Substitutions in a minibinder designed against a sigma-70 factor

The starting design was a helical minibinder of 68 residues that had no reliably predicted placement on its target, the DNA-directed RNA polymerase sigma-70 factor from Cellvibrionaceae. All structures and binding effects described here were computed, not measured.

Target sequence: MDNTVVDSLIRAAQEGDATAFNDLLVAHYDRIYACAFRFCGEVATAEDITQQVCIKLADSLEQFRFDSAFTTWLYRVVVNCAIDWQRKHDKHRLNSSDCHLGEGHAEEPSLIGGESHGEAVVTLMQLLTLMDSMGSGFKETVLLVFGEGFTHFEAAQILEVKETTVSWRIHEVRKRVKAMGVLSV

Starting binder sequence: MSEYERAGDEFLEDYEGSDFSEYARLIIKKAFDGELSESEQEEFEKYKDEFDEEFYNAVVDYYKELKQ

Backbone model:
């Protein structure tokens, strides 16, 4: 879909055209869902995040000012909804398992270095666990760059950080993943 | 080569980015010596516009742990 057609849909939707808004959502639904699914790994959760994105777009599309790419603005909405979900999920998980986890997260036997891996391949679950342990910003950065194929510059615009921050976060994740592949010399 | 240059290089390990290494060195020197030369301060301010505080804090935290 060329930019002129997308811009026309956006402008019509901003003026209250419900058909234009629906067409805009239909055109982007699959990429919104795919991004949400990569963030959480679960169908029902990805559907919930996607629904929240649709609601948020309906509430805030009028604020889009065409001073950035629409995809930049859209993915900012998607990422923020996914982060909000993660924050609630982490709070729920920590509360429900506090008596067994003590001070560590040692219930996961598949943690870094705990499993034999003669291959250099890190599992998706190990990567998600690692990124969750690294602090805010890392998971969404990796998923935008490697999952969605954004450049470091584009991901920086979505995340509202400096491009150097994206590059540094990617470097840190690569370093940690290399450390997990202990025999990769 | 100063202690600060070596520490900045160690923080970055395999990363190829002279700006990252230079800024890390300046961060450590400023945070733990408190003084930069006039030219170093100009470079520091230039990098400060290109980097977020997250990187600054990560470098400082690394060096604090190294010195323990």
């Amino acid at each position: 879909m060329d930019n002129t057609v997308v811009d026309s849909l956006i402008r019509a939707a901003q003026e209250g055209d419900a058909t234009a808004f629906n067409d805009l959502l239909v055109a982007h639904y699959d990429r919104i869902y795919a991004c949400a699914f990569r963030f959480c790994g679960e169908v029902a959760t990805a559907e919930d995040i996607t629904q929240q994105v649709c609601i948020k777009l309906a509430d805030s599309l009028e604020q889009f000012r065409f001073d950035s790419a629409f995809t930049t603005w859209l993915y900012r909405v998607v990422v923020n909804c996914a982060i909000d979900w993660q924050r609630k999920h982490d709070k729920h998980r920590l509360n429900s398992s506090d008596c067994h986890l003590g001070e560590g997260h040692a219930e996961e036997p598949s943690l870094i270095g705990g499993e034999s891996h003669g291959e250099a391949v890190v599992t998706l679950m190990q990567l998600l666990t690692l990124m969750d342990s690294m602090g805010s910003g890392f998971k969404e950065t990796v998923l935008l760059v490697f999952g969605e194929g954004f450049t470091h510059f584009e991901a920086a615009q979505i995340l509202e950080v400096k491009e150097t921050t994206v590059s540094w976060r990617i470097h840190e994740v690569r370093k940690r993943v290399k450390a997990m592949g202990v025999l990769s010399v | 080569m100063s202690e600060y240059e070596r520490a900045g290089d160690e923080f970055l390990e395999d990363y190829e980015g002279s700006d990252f290494s230079e800024y890390a060195r300046l961060i450590i020197k400023k945070a733990f010596d408190g003084e930069l030369s006039e030219s170093e301060q100009e470079e520091f301010e230039k990098y400060k516009d290109e980097f977020d505080e997250e990187f600054y804090n990560a470098v400082v935290d690394y060096y604090k742990e190294l010195k323990q």

Each step modified the parent sequence, meaning the best binder obtained up to that point, and was judged against it.

In step 1, alanine in place of Gly8 gave a binder predicted to be tighter than the starting design. Ala8, in the first helix, made no persistent contact with the target. Alanine favors helices more than glycine does, so it may have helped by steadying the binder's fold. The substitution was retained.

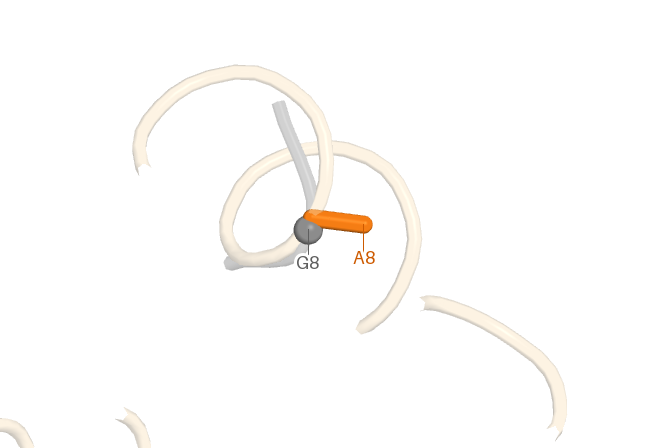
Alanine in place of Gly8, with the old side chain gray and the new one orange; target residues, blue in close-ups, are too distant to appear. Each close-up shows one of several predicted models, with close polar atoms joined by dashes; the text goes by what most predictions agree on, which may be fewer bonds.

In step 2, with leucine in place of Phe51, predicted binding deteriorated sharply. In the parent sequence this loop phenylalanine lay against target Thr164, whereas the variant could not be placed with confidence. Leucine is also hydrophobic, suggesting that the ring's size or flat shape mattered. Phe51 was kept.

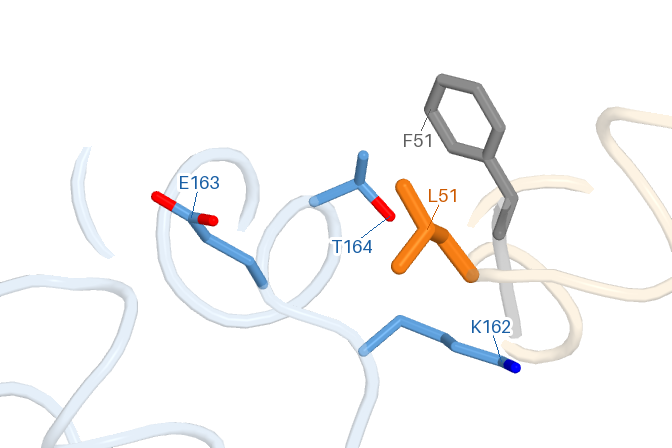
Leucine in place of Phe51, overlaid on the parent's pose, with target Lys162, Glu163 and Thr164.

Applied to the parent sequence in step 3, glutamate in place of Phe55 strongly disfavored modelled binding and was discarded. Phe55, in the fourth helix, had packed against target Trp168. The variant had no dependable pose, probably because a carboxylate is a poor replacement for a nonpolar ring beside an indole.

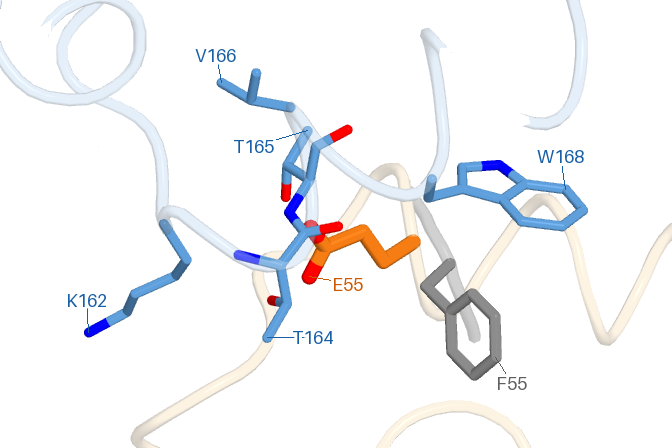
Glutamate in place of Phe55, overlaid on the parent's pose, with target Lys162, Thr164, Thr165, Val166 and Trp168.

Step 4 put glutamate in place of Phe20 and lysine in place of Glu50, and the binder was predicted to be much looser. Phe20, in the second helix, had rested on target Thr164 and Trp168, while Glu50, in the third, made a backbone hydrogen bond to that threonine. No clear pose remained. The two effects could not be separated, and neither substitution was kept.

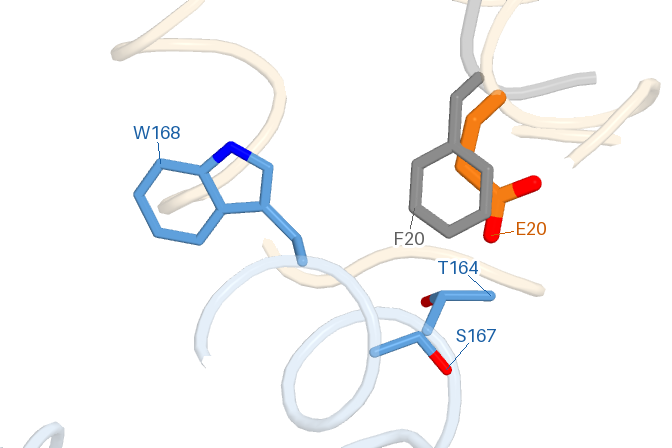
Glutamate in place of Phe20, with target Thr164, Ser167 and Trp168.

After step 5 introduced histidine in place of Leu12 and lysine in place of Phe20, computed binding worsened greatly, and the pair was dropped. Leu12, in the first helix, had made a backbone hydrogen bond to target His171. The binder's placement became uncertain, perhaps because a charge again replaced the ring at position 20, although the histidine may have contributed.

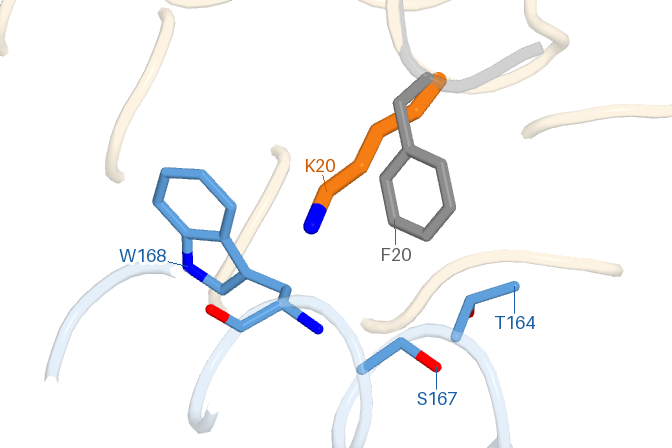
Lysine in place of Phe20, overlaid on the parent's pose, with target Thr164, Ser167 and Trp168.

In step 6, serine in place of Asp52 was highly unfavorable to predicted binding. This loop aspartate had packed against target Lys162 and hydrogen-bonded to both its backbone and target Thr165. The variant lacked a defined pose, and the shorter, uncharged serine presumably could not serve both partners. Asp52 stayed.

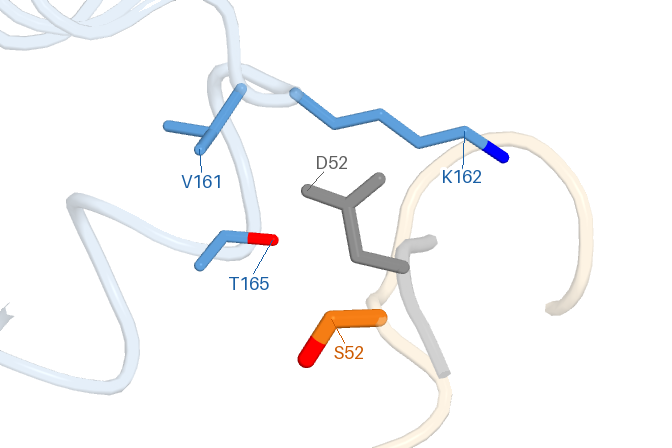
Serine in place of Asp52, with target Val161, Lys162 and Thr165.

Step 7 combined arginine in place of Tyr15 with tyrosine in place of Phe20, giving a binder expected to be far looser. Tyr15, in a loop, had lain against target His171. Losing that ring, adding a hydroxyl near target Thr164 and Trp168, or both could explain why the variant found no convincing placement. The parent sequence was unchanged.

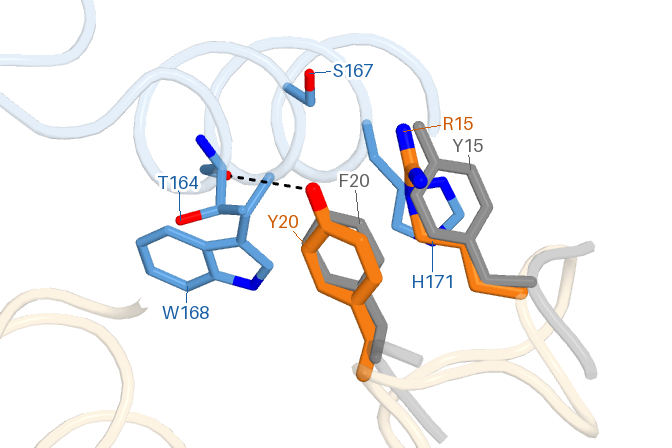
Arginine in place of Tyr15 and tyrosine in place of Phe20, with target Thr164, Ser167, Trp168 and His171.

With phenylalanine in place of Tyr15 and aspartate in place of Glu50 in step 8, predicted binding improved. Phe15 preserved the packing against target His171 and also reached target Ser167, possibly fitting more closely without the hydroxyl. Asp50 maintained the backbone hydrogen bond to target Thr164. Neither substitution was tested alone, and both were carried forward.

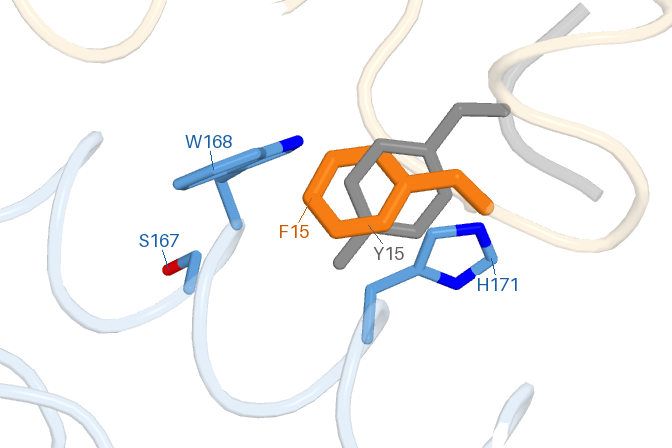
Phenylalanine in place of Tyr15, with target Ser167, Trp168 and His171.

Applied together in step 9, isoleucine in place of Phe20 and tyrosine in place of Phe51 heavily disfavored computed binding and were rejected. Both phenylalanines had packed against target Thr164, and the variant had no reliable pose. A branched side chain or an extra hydroxyl may have disturbed the fit around this threonine.

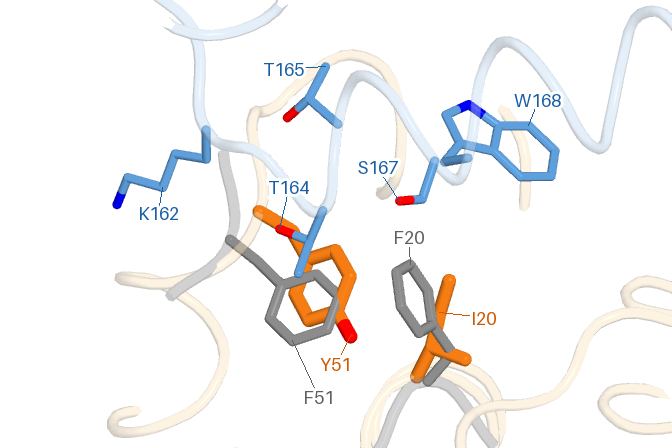
Isoleucine in place of Phe20 and tyrosine in place of Phe51, with target Lys162, Thr164, Thr165, Ser167 and Trp168.

In step 10, arginine in place of Phe11 and glutamine in place of Phe55 yielded a binder predicted to be much weaker. Both rings had contacted target Trp168, and Phe11, in the first helix, also made a backbone hydrogen bond to target Lys175. The pose became uncertain, plausibly because the tryptophan lost two nonpolar partners at once. Both substitutions were discarded.

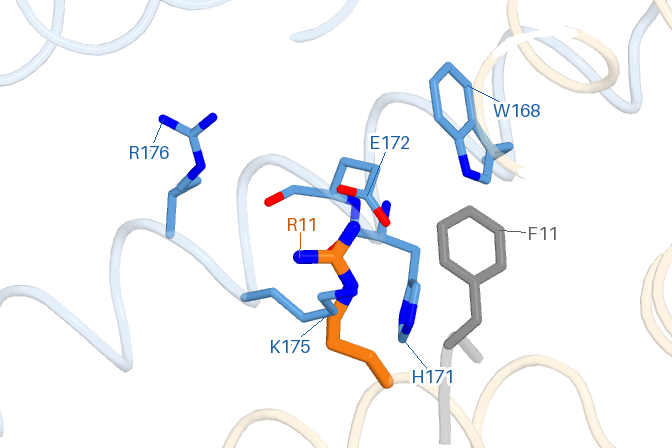
Arginine in place of Phe11, overlaid on the parent's pose, with target Trp168, His171, Glu172, Lys175 and Arg176.

After step 11 put histidine in place of Phe20 and phenylalanine in place of Tyr62, modelled binding improved, and both were retained. His20 gave up the contact with target Trp168 but still packed against target Thr164 and added a hydrogen bond to its backbone. Position 62, in the fourth helix, had no lasting target contact before or after. The new bond was a plausible cause, though an effect of Phe62 on the fold was not excluded.

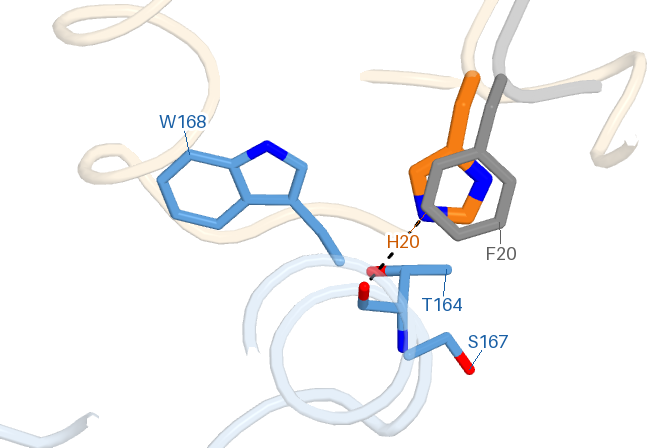
Histidine in place of Phe20, with target Thr164, Ser167 and Trp168.

In step 12, leucine in place of Glu13 and methionine in place of His20 strongly disfavored predicted binding and were not kept. Glu13, in a loop, had leaned on target Lys175, and methionine lacks the polar ring with which His20 engaged target Thr164. Either change might have left the binder without a clear placement.

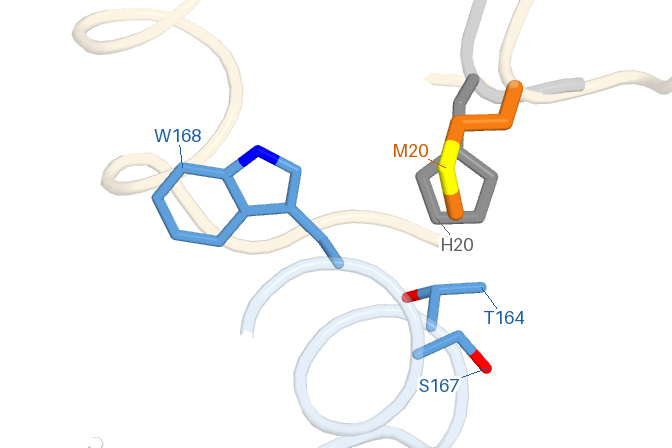
Methionine in place of His20, with target Thr164, Ser167 and Trp168.

Step 13 paired asparagine in place of Glu13 with methionine in place of Phe55, and the binder was computed to be far looser. The original residues had contacted target Lys175 and Trp168, respectively, and no trustworthy pose survived. Flexible methionine may have been a poor stand-in for a ring, but its effect was not isolated. The parent sequence stood.

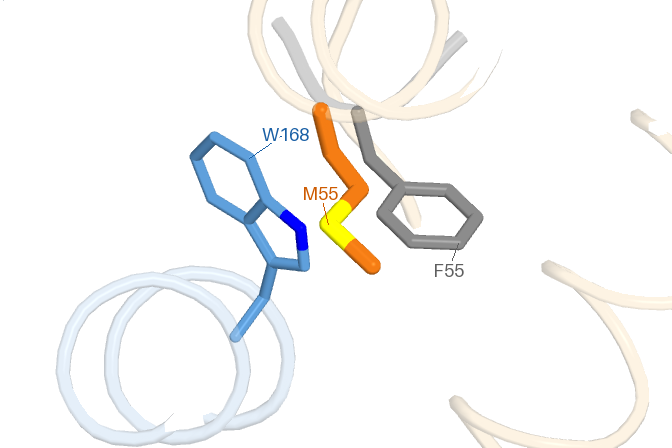
Methionine in place of Phe55, with target Trp168.

With tyrosine in place of Phe11 and glycine in place of Asp14 in step 14, predicted binding improved. Where Phe11 had packed against target Trp168, Tyr11 hydrogen-bonded to it, packed against target Glu172 and kept the backbone bond to target Lys175. In the loop, Asp14 had grazed target His171 and Lys178, and Gly14 brushed only the former. The backbone bond to target His171 passed from binder Leu12 to Glu13, which stopped packing against target Lys175. The new hydroxyl, a more flexible loop or both may have helped, and the pair was carried forward.

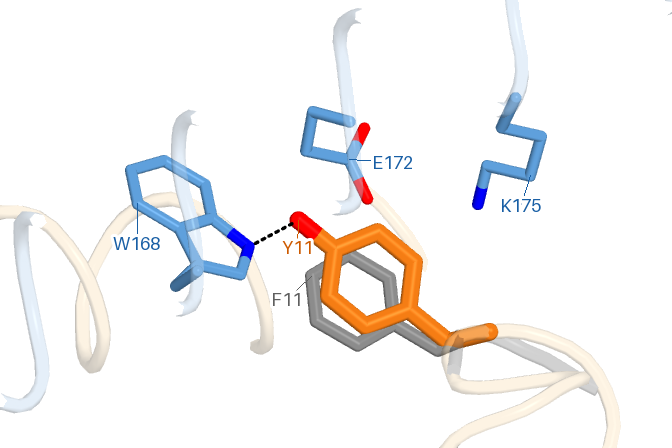
Tyrosine in place of Phe11, with target Trp168, Glu172 and Lys175.

Applied in step 15, methionine in place of Phe51 greatly disfavored modelled binding and was dropped. Without the ring that had rested on target Thr164, the binder's position was unresolved. As with leucine, hydrophobicity alone appeared insufficient here.

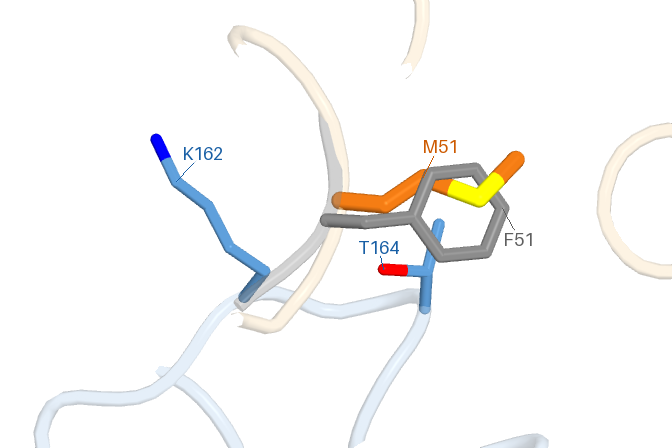
Methionine in place of Phe51, overlaid on the parent's pose, with target Lys162 and Thr164.

In step 16, valine in place of Leu12 and leucine in place of Glu54 gave a binder predicted to be much looser. Leu12 had only skimmed target Trp168 and His171, but Glu54, in the fourth helix, had packed against that tryptophan and formed a salt bridge with target Arg169. Removing the charge pair may explain the lack of a firm pose, although valine could also have weakened the first helix. Neither was retained.

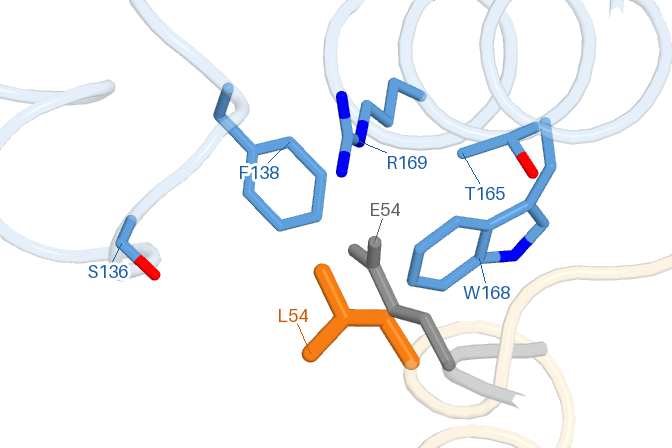
Leucine in place of Glu54, with target Ser136, Phe138, Thr165, Trp168 and Arg169.

With serine in place of Gly14 in step 17, computed binding deteriorated. A glancing contact with target His171 became a backbone hydrogen bond, and binder Phe15 gained packing against target Trp168. However, binder Tyr11 lost its bonds to target Trp168 and Lys175, and binder Glu13 lost its bond to target His171. The loop apparently rearranged at a net cost, and Gly14 was kept.

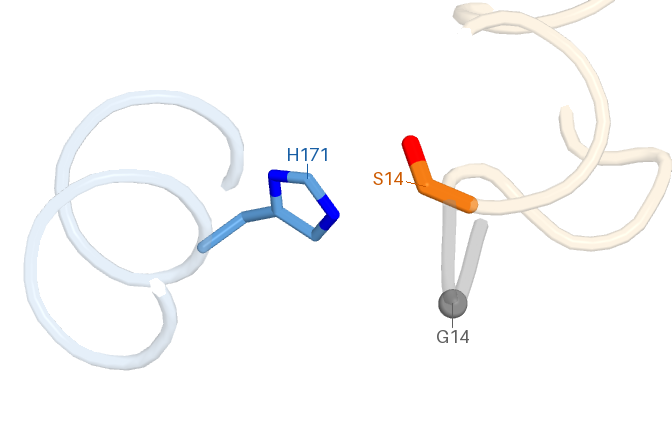
Serine in place of Gly14, with target His171.

Applied to the parent sequence in step 18, lysine in place of Asp49 favored predicted binding and was retained. This third-helix position made the same backbone hydrogen bond to target Lys162 before and after the charge reversal, so the contacts did not explain the gain.

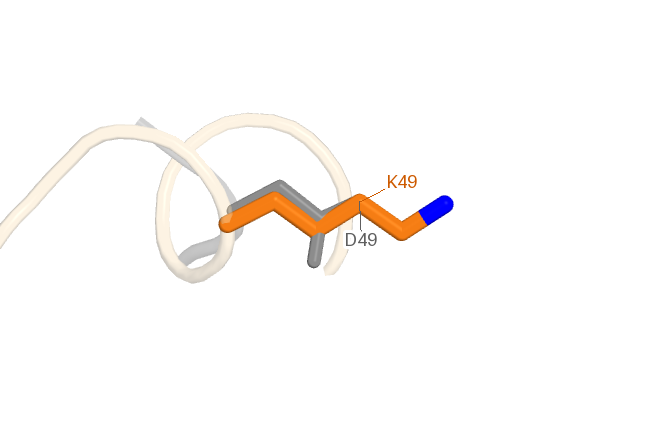
Lysine in place of Asp49, with no target residue near enough to be drawn.

The product of step 18 was the best design overall, carrying Ala8, Tyr11, Gly14, Phe15, His20, Lys49, Asp50 and Phe62. It had a confidently modelled interface and was predicted to bind far better than the starting design.

Final binder sequence: MSEYERAADEYLEGFEGSDHSEYARLIIKKAFDGELSESEQEEFEKYKKDFDEEFYNAVVDFYKELKQ

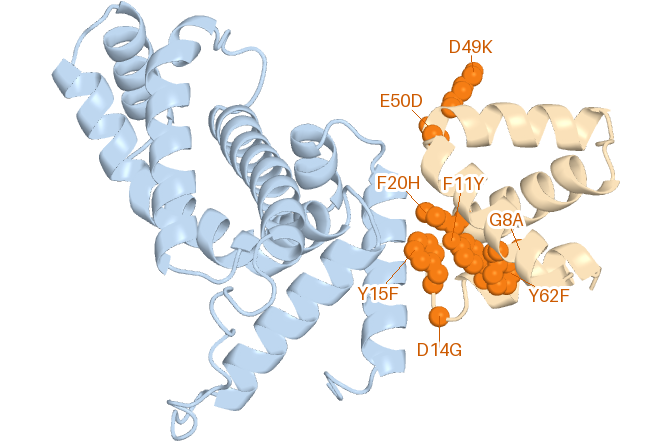
The final complex, with the target pale blue, the binder pale orange and side chains that differ from the start as orange spheres.

Overall, the predictions favored a binder that set rings and a few polar groups against the target from Lys162 to Lys175. Target Thr164 was best served by phenylalanine at binder position 51 and a hydrogen-bonding histidine at 20. Target Trp168 was met by phenylalanine at 55, alanine at 58, tyrosine at 11 and glutamate at 54, which also paired with target Arg169. Phenylalanine at 15 covered target Ser167 and His171. Aspartate at 52 held target Lys162 and Thr165, alongside backbone bonds from positions 49 and 50, while alanine at 8 and glycine at 14 probably supported the binder's shape.

The clearest changes to avoid were leucine or methionine at 51, glutamate at 55, serine at 52 and, less severely, serine at 14. The predictions also disfavored charged, aliphatic or tyrosine side chains at 20, arginine at 11 or 15, leucine at 54, tyrosine at 51, and glutamine or methionine at 55, although that evidence came only from paired substitutions.